Q: The target is a DinB-like domain-containing protein from unclassified Acidobacteriota: MKRKPTTRRKAVPKKDPHRALRQQLAKLLDWQDAHLDFDAVVRDWPAALRGAQSPGAPHTPWQLLEHMRICQWDILDFSRNSAYRELEFSAYWPPTEAPPSEKAWEESLRAFRRDLEAMKKLVANPKTDVFARIPWGSGQTVLREALLAADHNAYHLGQVLLVRRLQGAWPRA

The starting binder is a nanobody: QVQLQESGGGLVQAGGSLRLSCAASGSISHFLFMGWYRQAPGKQREFVAISGMRHTKYAGSVKGRFTISRDNAKNTVYLQMNSLEPEDTAVYYCNVFLDDDEYWGQGTQVTVSA

Predicted structure:
Amino acid sequence: MKRKPTTRRKAVPKKDPHRALRQQLAKLLDWQDAHLDFDAVVRDWPAALRGAQSPGAPHTPWQLLEHMRICQWDILDFSRNSAYRELEFSAYWPPTEAPPSEKAWEESLRAFRRDLEAMKKLVANPKTDVFARIPWGSGQTVLREALLAADHNAYHLGQVLLVRRLQGAWPRA
Amino acid sequence: QVQLQESGGGLVQAGGSLRLSCAASGSISHFLFMGWYRQAPGKQREFVAISGMRHTKYAGSVKGRFTISRDNAKNTVYLQMNSLEPEDTAVYYCNVFLDDDEYWGQGTQVTVSA
């Protein structure tokens, strides 16, 4: 008598019960379904306007974008670096209204993108316990930090887009 | 313009407790750092406690006795002061860093009698 072929399924490995949550956190950090993403807002910004003051806005495009980079980097560093040290308040903002050079502008954008990808990878990794308290914090979880990064980025990206439109610097079709 | 209003000071016996409050009003987009300083007669203003984005810090002389906390929905920071000593007698000032600016309250007197 021929035994059934060896198509019988092996014991199912333990599932990641938070897979959907991890996927949605990574999506939220880089959301494209409901508004423009970072790259769409910042692409081809005229150099002369990157440090221009806008009436009623307390910050220039450079100040907002570099603030976004610094804060995202700080959130990522806090989430994964046991030697994390909180910056002084003034260090969360750049010292000048305009980028000091074209290189500084490009480096800021590149660093923001790099750290965004690192944050997405951190939350998507099934070994990351997003609900655990970060040991060197005061009660914060990786989940809390991911939500903060997404919220803070979206908040300031809206300001950046509005300022760009008010400058007349929005690309034409 | 941010305006800060401290309350909760007063006279208390050594070993007693007080809770200070500082409510912020005006145009406020977010608070990153809120804290407390104090100034005793004839002395310089000194750091007491600060609530940063993720960490609190305390002056060594108050650690274990004072607790800073905040209610972001009410834009209010608190200082719970336990086991008060006569050396804690001072005017206590609220301090807030918001957007590139630093703000100070007008102060509330705390007096600890022996």

How does it sit?

A: It has no reliably predicted position on the target. Every structure and outcome here is computed, and no binding is measured. Residues are numbered sequentially along each chain.

Q: Do the binder edits G to L at position 52, R to P at 54 and F to Y at 97 strengthen predicted binding?

A: No, it weakens. These CDR2 and CDR3 edits leave the placement unresolved, so no contacts explain the drop.

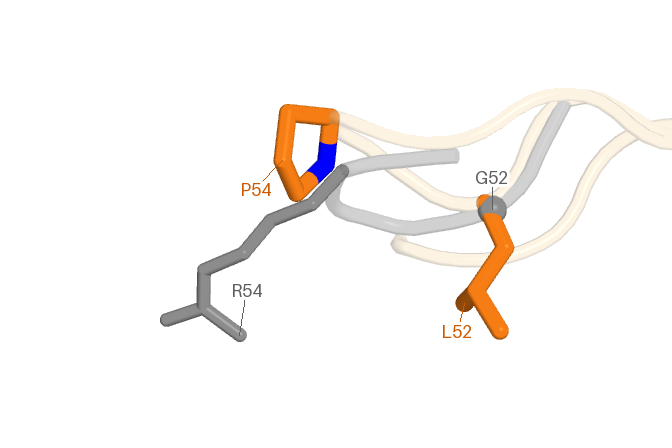
G to L at 52 and R to P at 54, with the old binder overlaid on the new pose and no target residue in range; close-ups show old side chains gray, new ones orange and target residues blue. Throughout, dashed lines are the polar contacts of just the one model drawn; a bond that most other predictions lack is treated as absent in the text.

Q: Are F to P at position 31, H to S at 55 and F to K at 97 favourable or unfavourable?

A: Favourable, the model predicts, and a pose emerges. S55 in CDR2 hydrogen-bonds to the target's loop residue E86, and K97 in CDR3 lies against target F89. P31 in CDR1 makes no consistent contact. The credit cannot be divided, and all three enter the running best.

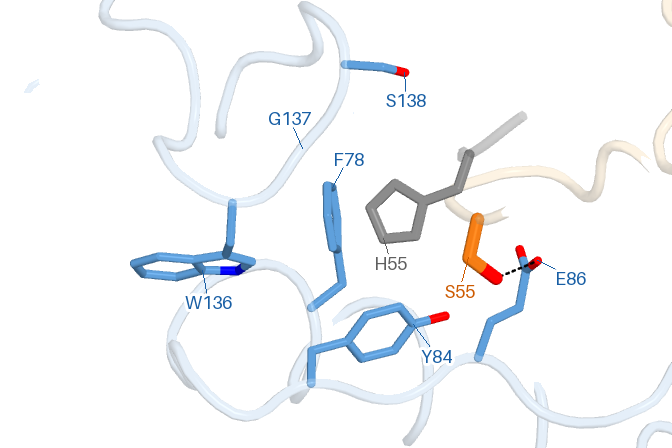
H to S at 55, with target F78, Y84, E86 and W136.

Q: Good or bad for binding: R to Y at position 54?

A: Neither, as predicted. Arginine forms salt bridges with target D74 and E145 but sits near the positive R144. Tyrosine keeps the packing on target F78 and Y84 and the backbone hydrogen bond to E86, adds packing on E86, Q140 and E145, and hydrogen-bonds to E145 rather than Y84. Better packing and less repulsion may offset the lost salt bridges. R54 stays.

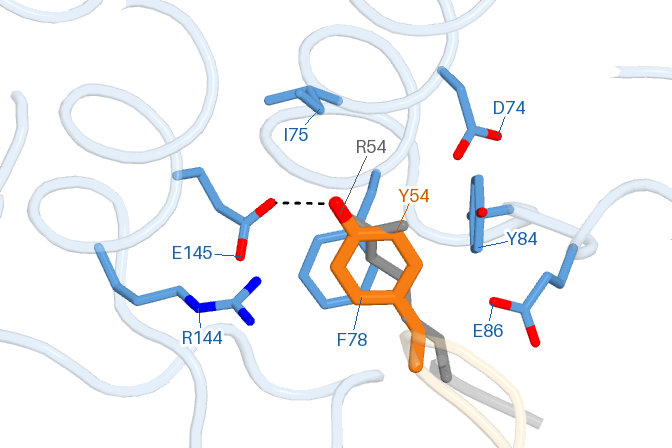
R to Y at 54, with target D74, F78, Y84, R144 and E145.

Q: After R to Y at position 54 together with D to E at 99, is binding more or less avid?

A: More avid, the prediction suggests. Y54 makes the contacts just described. In CDR3, D99 hydrogen-bonds to target H67, H156 and, through backbone, W93. The longer E99 keeps these, adds a bond to target H152 and packs against H67 and H156. Since Y54 alone looks neutral, the gain probably reflects glutamate's reach, at least alongside Y54. Both edits carry forward.

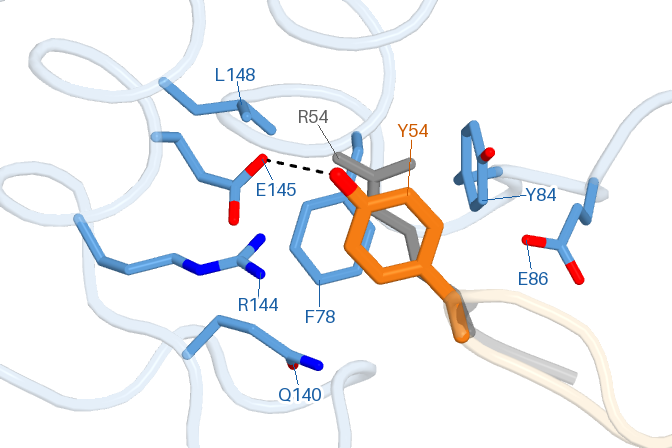
R to Y at 54, with target F78, Y84, E86, Q140 and E145.

Q: Would L to T at position 98 improve on the running best?

A: No, it is predicted to be a lateral change. Either side chain only grazes target F89, so little seems to depend on it, although the binder's E99 stops packing against target H67. L98 stays.

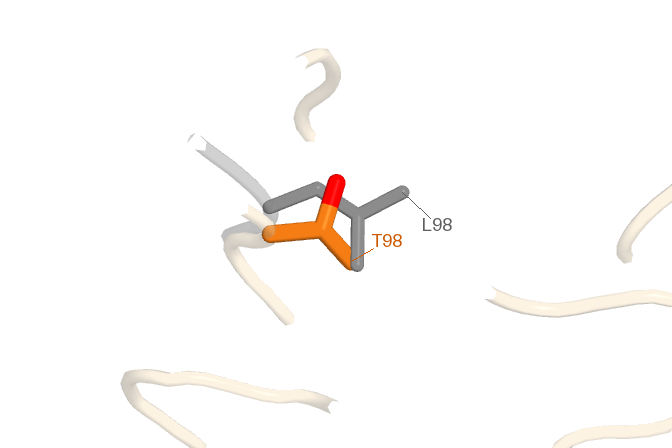
L to T at 98, with no target residue close enough to draw.

Q: Tell me plainly whether F to Y at position 33 with Y to K at 54 helps or harms.

A: It harms predicted binding greatly, and the pose becomes uncertain. In the running best, F33 in CDR1 nestles against target E86, F89 and Y92, where an added hydroxyl might not fit. Lysine removes the ring at 54, but arginine is tolerated there earlier, so positive charge alone is an unlikely explanation.

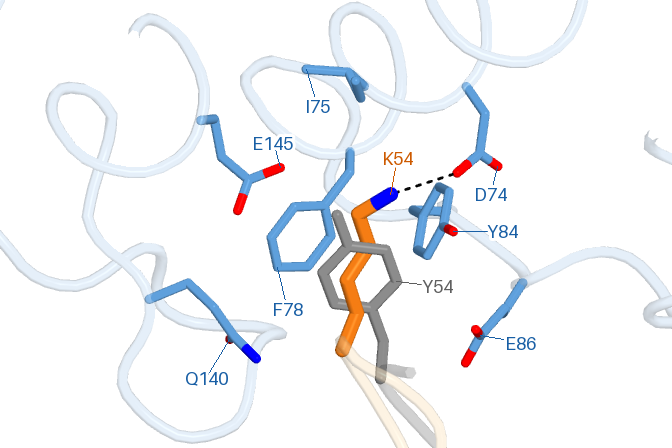
Y to K at 54, with target D74, F78, Y84, E86 and E145.

Q: Do S to G at position 55 and E to Q at 99 bring stronger binding?

A: No, modelled binding is far weaker, with no dependable placement. Glycine lacks the hydroxyl that serine offers target E86, and glutamine removes the charge facing the target's histidines. Either loss could matter.

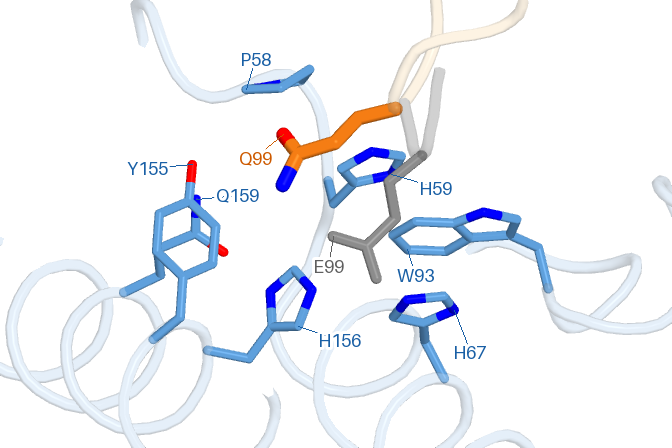
E to Q at 99, with target H59, H67, W93 and H156.

Q: Are Y to H at position 54, K to G at 57 and L to D at 98 favourable?

A: They are strongly unfavourable in the prediction, and the pose dissolves. K57 in CDR2 can no longer form its salt bridge with target E88, the ring at 54 shrinks, and a charge arrives near target F89. None can be singled out.

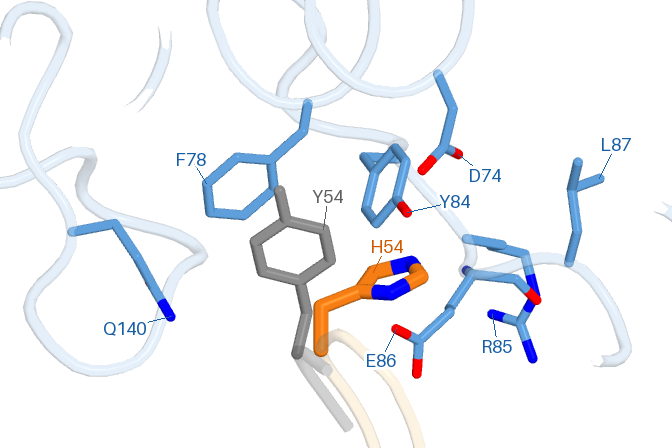
Y to H at 54, overlaid on the earlier pose, with target F78, Y84, E86 and Q140.

Q: Good or bad: S to G at position 55 with K to S at 97?

A: Very bad for predicted binding, leaving no clear pose. The hydroxyl facing target E86 goes again, and serine at 97 is probably too short to lie along target F89 as lysine does.

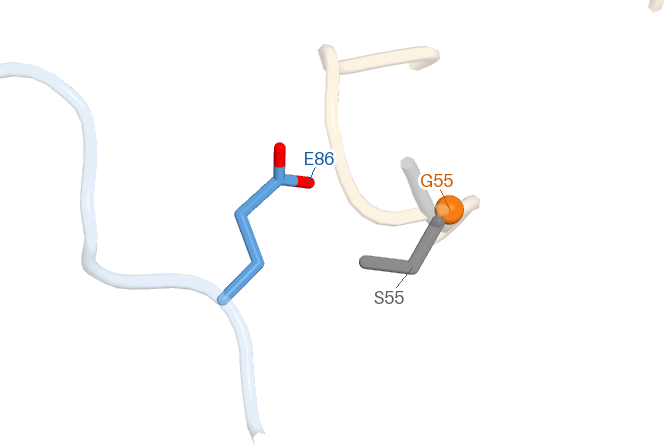
S to G at 55, overlaid on the earlier pose, with target E86.

Q: After S to Y at position 55 alone, is binding more or less avid?

A: Less avid, by prediction, and the placement turns unreliable. Serine holds target E86 through side-chain and backbone hydrogen bonds. Tyrosine also has a hydroxyl, but on a long, bulky ring, which suggests that size and reach matter here.

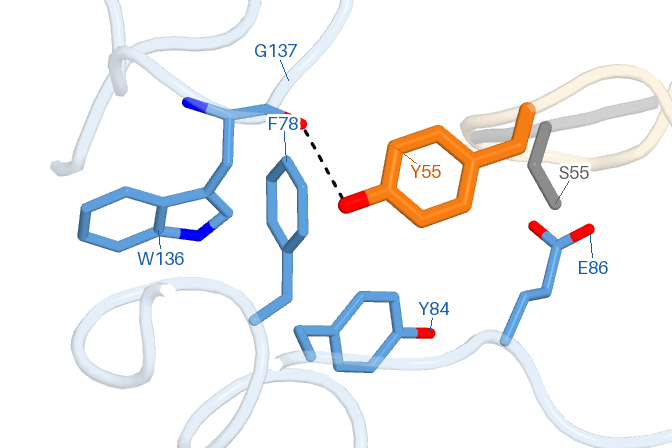
S to Y at 55, with target F78, Y84, E86 and W136.

Q: Would L to F at position 32, Y to I at 54 and L to N at 98 be an improvement?

A: No, a large predicted setback, without a settled pose. Both leucines, L32 in CDR1 and L98, merely brush target F89. Isoleucine cannot supply Y54's hydrogen bond to target E145, a plausible cost, though the other edits may contribute.

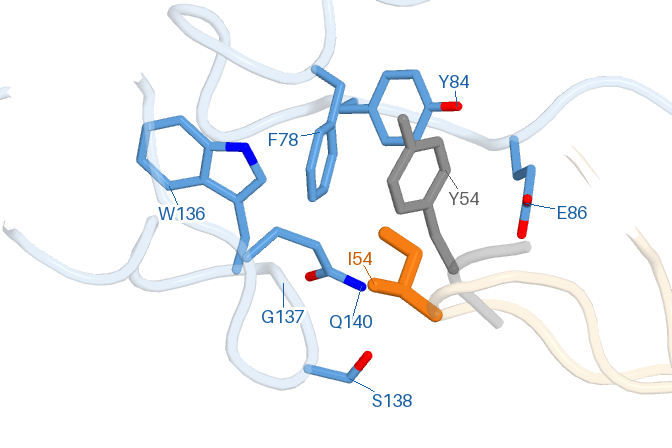
Y to I at 54, with target F78, Y84, E86 and Q140.

Q: Does Y to N at position 54 with K to L at 97 help or harm?

A: It harms modelled binding severely, and no trustworthy pose remains. Asparagine is probably too small to span target F78, Y84 and E145, while leucine offers target F89 a shorter, branched chain. Their effects cannot be separated.

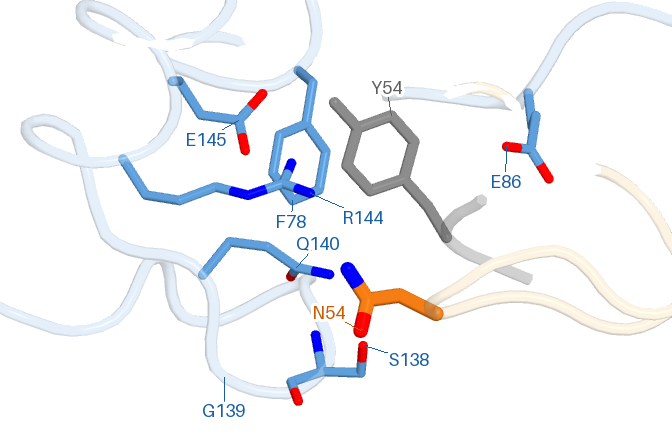
Y to N at 54, overlaid on the earlier pose, with target F78, E86, Q140 and E145.

Q: Do K to M at position 97 and L to M at 98 strengthen binding?

A: No, predicted binding falls sharply and the pose is lost. Methionine could seemingly pack on target F89 much as lysine does, so the contacts do not explain this. Since 98 tolerates threonine, the missing charge at 97 is a suspect, but an unproven one.

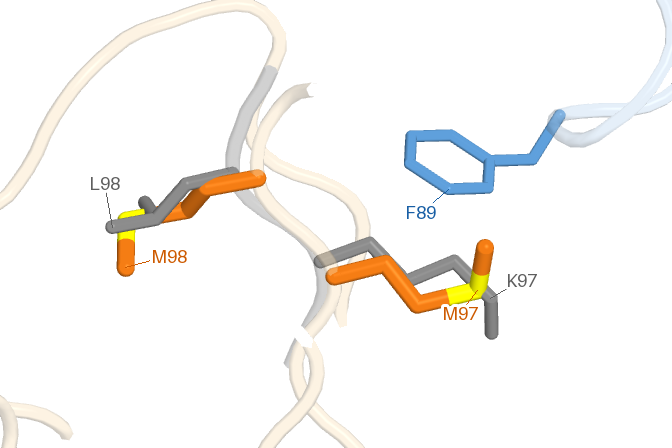
K to M at 97 and L to M at 98, overlaid on the earlier pose, with target F89.

Q: Favourable or unfavourable: S to H at position 55 with K to V at 97?

A: Strongly unfavourable, as computed, with the placement again in doubt. The starting histidine returns in place of the serine that bonds to target E86, and short valine may not reach target F89. Either could be responsible.

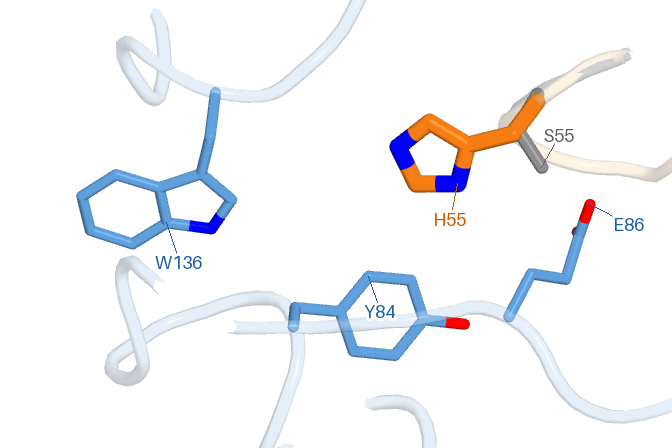
S to H at 55, overlaid on the earlier pose, with target Y84, E86 and W136.

Q: Good or bad: H to W at position 30?

A: Very good for predicted binding. H30 in CDR1 has no lasting contact, whereas tryptophan packs against the target's helical C71, I75, L148 and H152 and forms a backbone hydrogen bond with H152. Its broad ring probably covers a largely hydrophobic patch left unused before. Binder P31 now meets target F89 and Y92, and binder D100 meets W93. In exchange, binder M53 loses its packing on Y92, and E99 its contacts with H67. The edit is kept.

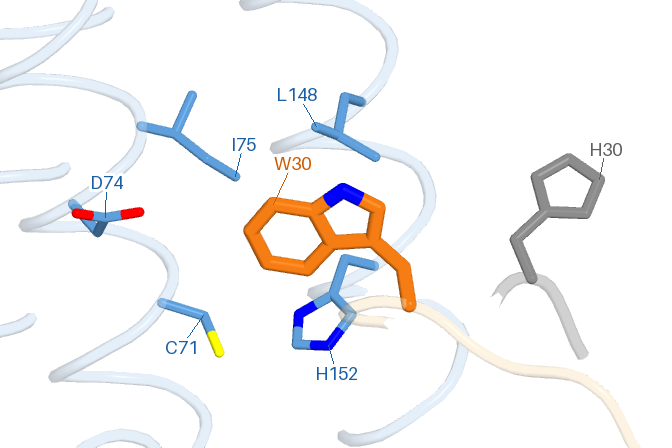
H to W at 30, with the old binder overlaid on the new pose, beside target C71, I75, L148 and H152.

Q: Which design is best overall?

A: That last one, carrying W30, P31, Y54, S55, K97 and E99: QVQLQESGGGLVQAGGSLRLSCAASGSISWPLFMGWYRQAPGKQREFVAISGMYSTKYAGSVKGRFTISRDNAKNTVYLQMNSLEPEDTAVYYCNVKLEDDEYWGQGTQVTVSA

Its predicted binding is far better than the start's, with moderate confidence in the interface.

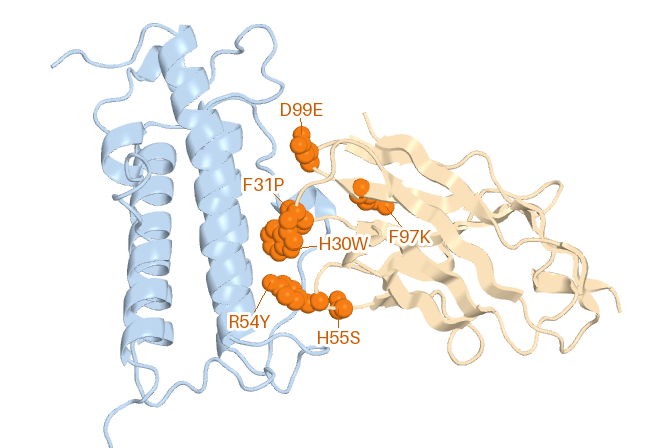
The final complex, with the target pale blue, the binder pale orange and side chains that differ from the start as orange spheres.

Q: What does this target want from a binder?

A: The predictions favour a large aromatic at binder position 30, against target C71, I75, L148 and H152, with P31 and F33 covering target F89 and Y92. In CDR2, they favour tyrosine at 54 spanning target F78, Y84 and E145, though arginine does about as well in an earlier design. Small, polar serine at 55 and the backbone of 53 to 55 hold target E86, while K57 pairs with E88. In CDR3, they favour lysine at 97 against target F89 and glutamate at 99, which ends up beside D100 on target W93.

They disfavour bulky tyrosine at 55. Shortening 54, replacing K97, putting glycine at 55 or 57, or neutralising E99 also looks risky, though each appears only alongside other edits.